The target is trigger factor from Rhodobacterales, possibly a single domain of it.

Target sequence: MRVLTDFEGAWQFEREITHADGTVARARGMAQFTPDNDGLAYRETGEIDVNGQVLTFERAYQWQADLSVHFDDGRYFHAVPPNGGQATHFCDPDTYVVTYDFVGWPTWIAKWAVSGPKKDYVMQTRYSPVSA

Starting nanobody, numbered sequentially along the chain: EVQLVESGGGLVQPGGSLRLSCAASGFTFSSYDMSWVRQAPGKGLEWVSYIDFGGSLKNYADSVKGRFTISRDNSKNTLYLQMNSLRAEDTASYYCARNKGKPFVHDVWGQGTLVTVSS

In silico complex, binder last:
């Protein structure tokens, strides 16, 4: 069973994104969960290869003590199941099915299956702790 | 009527900074991913940066990483591009664009705002 403080700190990640048209993009980078009020601010930076073109990206979310995850604009996204498993979220008009796998903790996997008229992709991210 | 209106362009010296704004109207801005795309004189379109509807995911072209920052204020229906450490090769018309669900696919464009980086 995971609690919020299990995530605090620095993580390295590898990511693969498969779009509905068969396009595959690969990314890697670093993520940090840092204290922010009673929760953790999640921030990541990385590089993604899209058809041979390398792009820089960053992502930011807010994780709360109840393991709820919010977008940067404050809107609710989903809650992380403490034992892993699925959470479904509707971001009109698209559906996000987010799956967490903590079996290999402290290595963990987050998978986003996103479908709908605006978006259609699967994203899988494998996190590993950064050695101090 | 769906509209995107850019502003903030102008003449700036190399190494300088500019902040572009894009006012959106006629649609639910907070539900759409957005991009900045530029076109240098006599050249094709070059995608610059992307931000998702919630402001959580941001992407940058390698040519601008570390120098440009995309942001949005969903309460003001406004998209921003902060451009620092400007170079002559950044000279272009900058367009605000609404994403059509896929990266690099845009269904609504603004008129553009000209940025000239010159000594």
């Amino acid at each position: 069973m995971r609690v919020l403080t299990d995530f605090e700190g620095a993580w390295q990640f590898e990511r693969e994104i498969t779009h509905a048209d068969g396009t595959v993009a690969r990314a890697r980078g670093m993520a940090q969960f840092t204290p922010d009020n009673d929760g953790l601010a999640y921030r990541e930076t990385g590089e993604i290869d899209v058809n041979g073109q390398v792009l820089t990206f960053e992502r930011a979310y807010q994780w709360q003590a109840d393991l709820s995850v919010h977008f940067d604009d404050g809107r609710y996204f989903h809650a992380v199941p403490p034992n892993g498993g699925q959470a479904t979220h509707f971001c009109d008009p698209d559906t996000y099915v987010v799956t967490y796998d903590f079996v290999g903790w402290p290595t963990w996997i987050a998978k986003w299956a996103v479908s709908g008229p605006k978006k259609d992709y699967v994203m899988q991210t494998r996190y590993s702790p950064v050695s101090a | 009527e769906v509209q995107l209106v850019e502003s903030g362009g102008g003449l700036v010296q190399p190494g300088g900074s500019l902040r572009l704004s894009c006012a959106a109207s006629g649609f639910t801005f907070s539900s759409y991913d957005m991009s900045w795309v530029r076109q240098a004189p006599g050249k094709g379109l070059e995608w610059v940066s992307y931000i998702d509807f919630g402001g959580s995911l941001k992407n940058y072209a390698d040519s601008v990483k570390g120098r440009f920052t995309i942001s949005r204020d969903n309460s003001k229906n406004t998209l921003y591009l902060q451009m620092n450490s400007l170079r002559a090769e950044d000279t272009a018309s900058y367009y605000c664009a609404r994403n059509k669900g896929k990266p690099f696919v845009h269904d609504v464009w603004g008129q553009g705002t000209l940025v000239t980086v010159s000594s």

Every structure and binding outcome described here is a computational prediction, not a measurement.

The first step pairs Y50->R in the binder's CDR2 with G101->R in CDR3. Y50 grazes target K119, while G101 lies lightly against K118 and K119. Predicted affinity goes down. R101 packs on both lysines, hydrogen-bonds to the backbone of target G116 and forms a salt bridge with D120, but R50 finds no steady partner. Added positive charge near the lysines may outweigh the new contacts. The starting design stays.

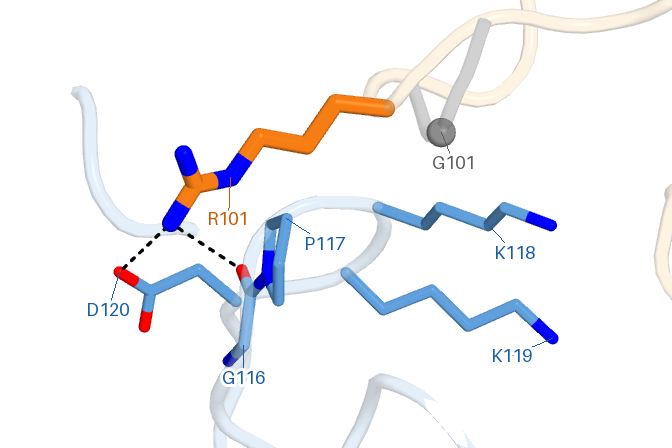
G101->R beside target K118, K119 and D120, with the old side chain gray, the new one orange and target residues blue. Dashes in these pictures mark polar contacts in a single prediction; the text goes by what most predictions agree on, which may be fewer bonds.

Step 2 makes F53->L and K58->L in CDR2. F53 packs against target F71, R75 and C91, and K58 lies along target E58, pairing backbone to backbone. The predicted outcome is a large loss of binding. The variant cannot be placed reliably on the target. Leucine may fill the aromatic site poorly, and it removes a positive charge beside E58, but the effects cannot be separated.

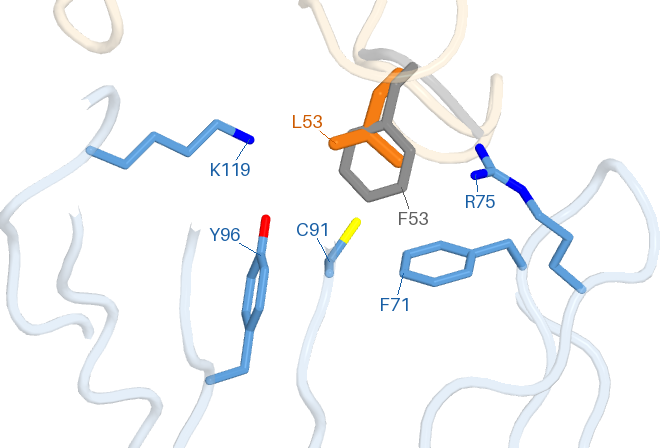
F53->L with target F71, R75 and C91.

Step 3 combines S56->I in CDR2 with P103->Y in CDR3. S56 hydrogen-bonds to the backbone of target A60 and D72 and packs on Y61, whereas P103 has no lasting contact. The computed verdict is strongly detrimental. No dependable binding arrangement emerges, plausibly because isoleucine is bulkier than serine and lacks its hydroxyl.

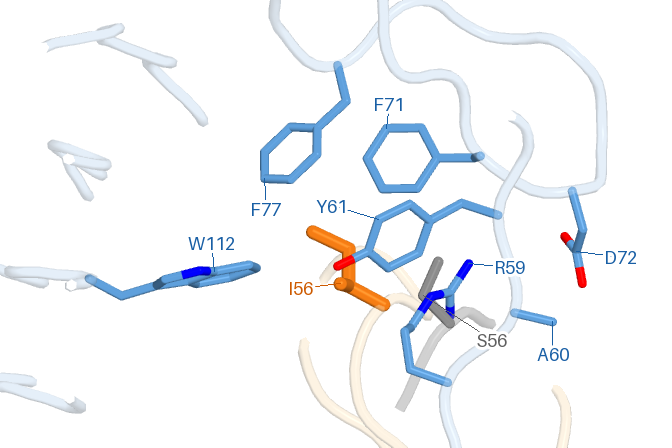
S56->I near target A60, Y61 and D72.

Step 4 tries S56->V at the same hydrogen-bonding site, with N59->G removing a CDR2 side chain that brushes target I48, T56 and F57. Applied to this binder, the pair is predicted to be very harmful to binding. The complex is again uncertain. Valine cannot replace the hydroxyl's bonds, and glycine may loosen the binder's strand.

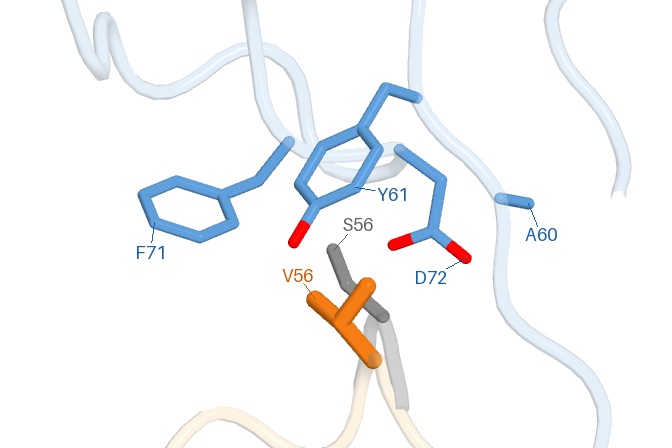
S56->V among target A60, Y61, F71 and D72.

Step 5 examines S31->K in CDR1 and G54->A in CDR2. Both original residues bond through their backbones, S31 to target K118 and G54 to target D73. Predicted binding is enhanced. Those bonds persist, while K31 adds a salt bridge to target D92 and the A54 methyl packs on F71. Binder Y32 also settles against K118. Either mutation could explain the gain, and both are carried forward.

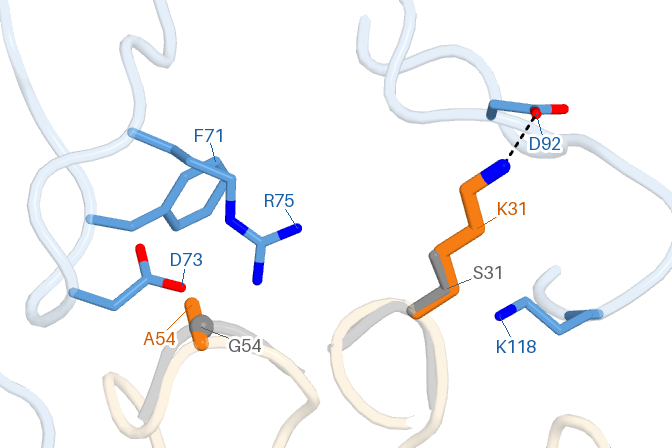
G54->A and S31->K with target F71, D73, D92 and K118.

Step 6 introduces P103->L and V105->S at CDR3 positions that have no steady hold on the target. Predicted affinity goes up. L103 only skims target L55, S105 makes no regular contact, and binder K58 loses its packing on E58, so the contacts do not explain the gain. Both mutations join the best design so far.

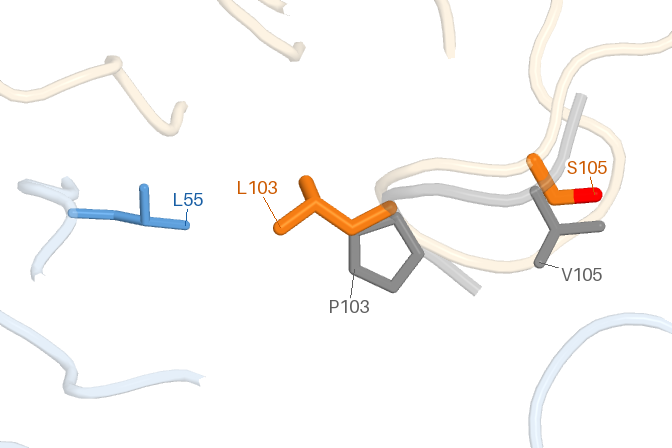
P103->L and V105->S, shown with target L55.

Step 7 makes S56->T and K58->P, altering the binder serine that bonds to target A60 and D72 and the lysine that pairs with the backbone of E58. The modelled outcome is a severe loss of binding. No convincing complex forms. Threonine keeps a hydroxyl but adds a methyl that may crowd the site, and proline lacks the backbone NH used in strand pairing.

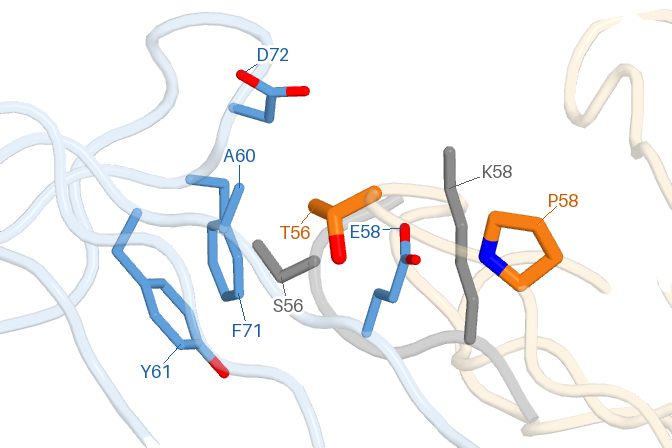
S56->T and K58->P near target E58, A60 and D72.

Step 8 tests L57->F and K58->R in CDR2, where L57 rests on target R59 and K58 pairs with E58. The computed verdict is inconsequential. Binder F57 packs on target F57 and R59, R58 keeps the backbone bond and adds a salt bridge to D72, and binder N59 packs on L55. These positions seem to tolerate related side chains, but the extra contacts bring no clear benefit, and neither mutation is kept.

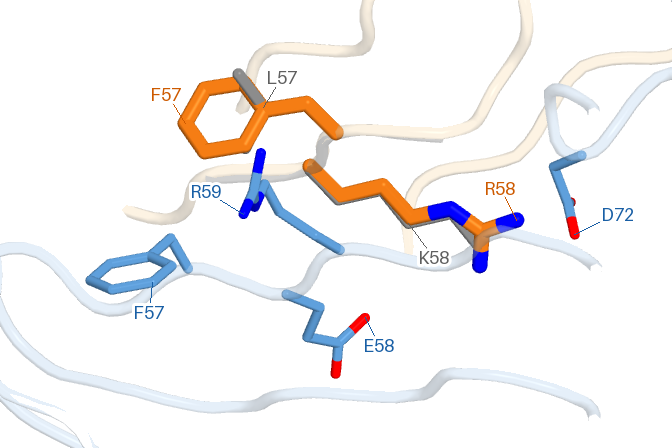
K58->R and L57->F with target F57, E58, R59 and D72.

Step 9 couples S56->F, at the binder site beside target A60, Y61 and D72, with F104->G, which removes a CDR3 ring lightly touching target V50 and L55. Together they are predicted to be highly detrimental. The binder's placement becomes unreliable. A phenyl ring probably overfills the serine's space, and glycine may also unsettle CDR3.

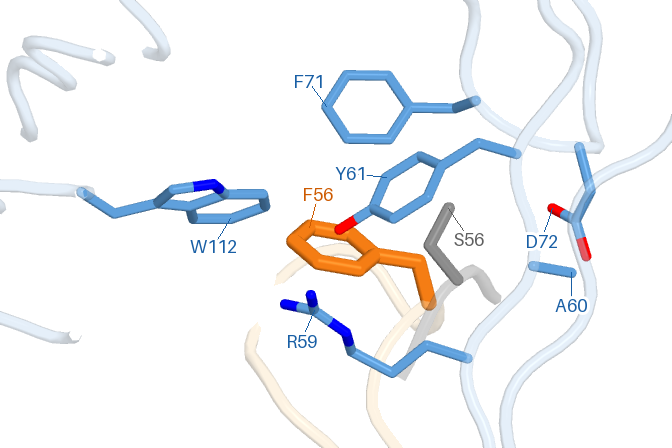
S56->F near target A60, Y61 and D72.

Step 10 examines Y32->W in CDR1 and A54->D. In the best design so far, Y32 makes slight contact with target K118, and A54 packs on F71 and bonds to the D73 backbone. Predicted binding is greatly diminished. W32 packs on K118 and D54 still meets F71, but the D73 bond disappears, as do the contacts of binder S30 and F53 with target R75. Aspartate near the acidic D72 and D73 may displace the loop, and added packing by binder K58 and F104 does not compensate.

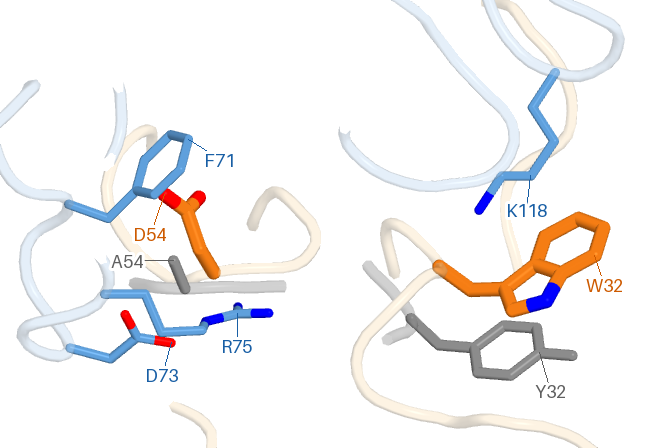
A54->D and Y32->W with target F71, D73, R75 and K118.

Step 11 makes Y32->K and F104->L, replacing binder rings that graze target K118 and the V50/L55 patch, respectively. Predicted affinity falls. Neither new residue keeps a steady contact. Lysine may be repelled by K118, and leucine may not reach the hydrophobic patch. The mutations are dropped.

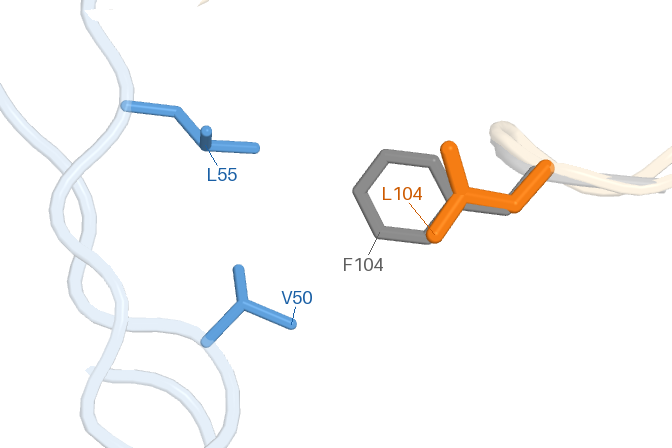
F104->L beside target V50 and L55.

Step 12 combines S56->L with L103->N. Binder S56 still bonds to target A60 and D72, and L103 just reaches L55. The predicted outcome is a large loss of binding, with no trustworthy bound structure. Every replacement of S56 has come with a second mutation, but their shared result suggests that this site has little room for anything larger than serine.

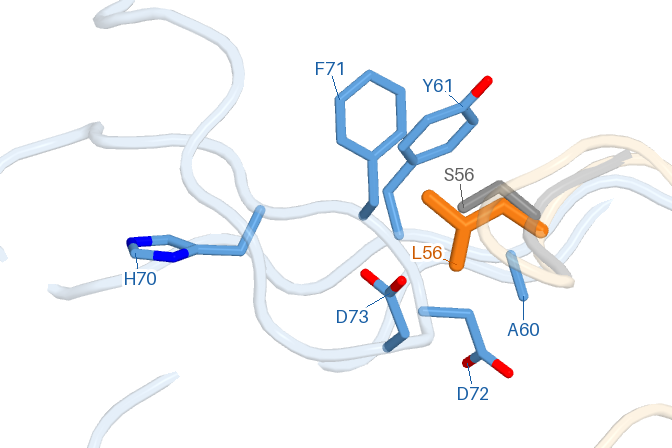
S56->L, laid onto the earlier design's pose, near target A60, Y61 and D72.

Step 13 enlarges neighboring binder residues with F53->W and A54->N. Both pack on target F71, with F53 also contacting R75 and C91, and A54 bonding to D73. The computed verdict is strongly unfavorable. W53 retains the packing and hydrogen-bonds to target Y96, and N54 still touches F71. However, the bonds from binder positions 30 and 53 to R75, and from 54 and 74 to D73, are lost. The added bulk probably pushes the loop out of position.

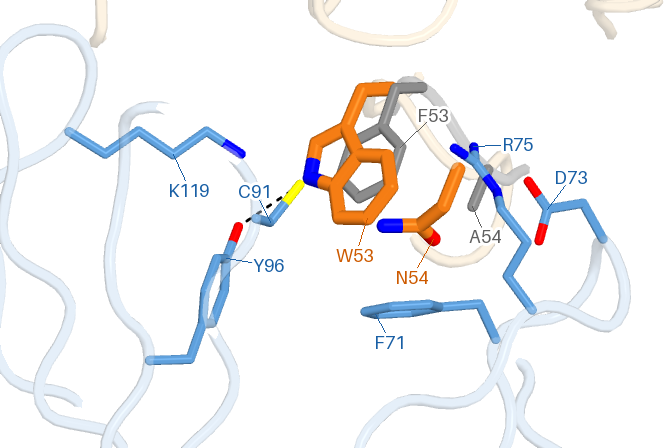
F53->W and A54->N with target F71, D73, R75, C91 and Y96.

Step 14 applies A54->G, removing the methyl that rests on target F71, and H106->P, at a CDR3 position without steady target contact. The pair is predicted to be very detrimental to binding. G54 keeps the D73 bond but loses the F71 packing, and binder K65 loses its salt bridge to target E47, though some packing appears elsewhere. This fits a useful role for alanine, but P106, which makes no steady contact, could also distort CDR3.

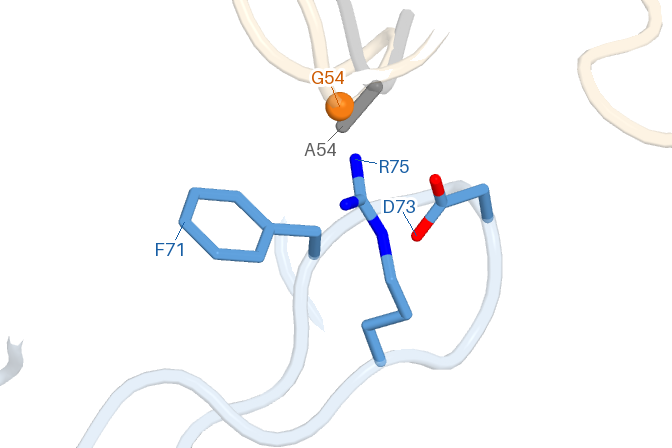
A54->G near target F71, D73 and R75.

Step 15 examines A54->N with K102->D. Binder A54 sits against target F71 and D73, while K102 in CDR3 lightly touches target D21 and K118. Predicted binding is sharply diminished, and no reliable complex is found. Asparagine may again crowd position 54, and the charge reversal could repel D21.

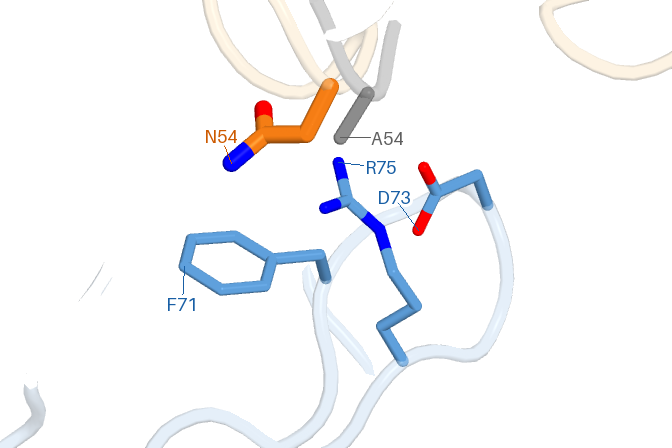
A54->N beside target F71, D73 and R75.

The best design overall comes from step 6 and carries S31->K, G54->A, P103->L and V105->S. It is predicted to bind far better than the starting nanobody, with moderate confidence in the modelled interface.

Final sequence: EVQLVESGGGLVQPGGSLRLSCAASGFTFSKYDMSWVRQAPGKGLEWVSYIDFAGSLKNYADSVKGRFTISRDNSKNTLYLQMNSLRAEDTASYYCARNKGKLFSHDVWGQGTLVTVSS

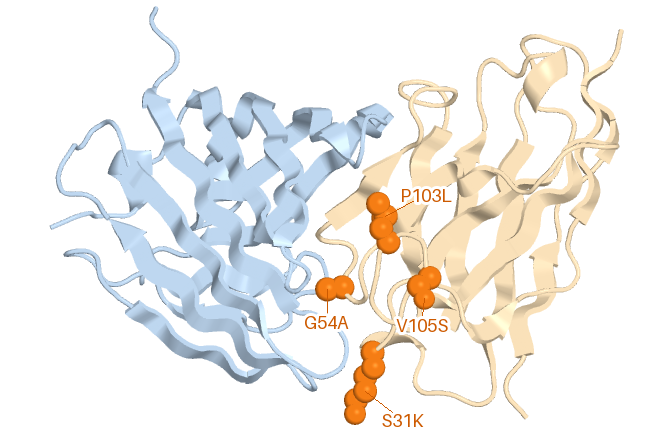
The final complex, with the target pale blue, the binder pale orange and side chains that differ from the start as orange spheres.

The predictions favor a binder whose positions 56, 58 and 60 pair backbones with the target strand at A60, E58 and T56. They favor serine at 56, phenylalanine at 53 against target F71, R75 and C91, and alanine at 54 against F71. Binder position 57 appears to accept leucine or phenylalanine, and 58 lysine or arginine. Around this core, binder K31, D33 and K65 complement the charges of target D92, K119 and E47, W47 covers target L55, and S30 and N74 hydrogen-bond to target R75 and D73. In CDR3, L103 and S105 are favored together, for reasons the contacts leave unclear.

Because the mutations came in pairs, individual preferences remain inferences. The predictions argue against larger side chains at binder positions 54 and 56, proline in the pairing strand, and extra positive charge beside target K118 and K119. They also give little reward to new side-chain contacts that come at the expense of the hydrogen bonds to target D73 and R75.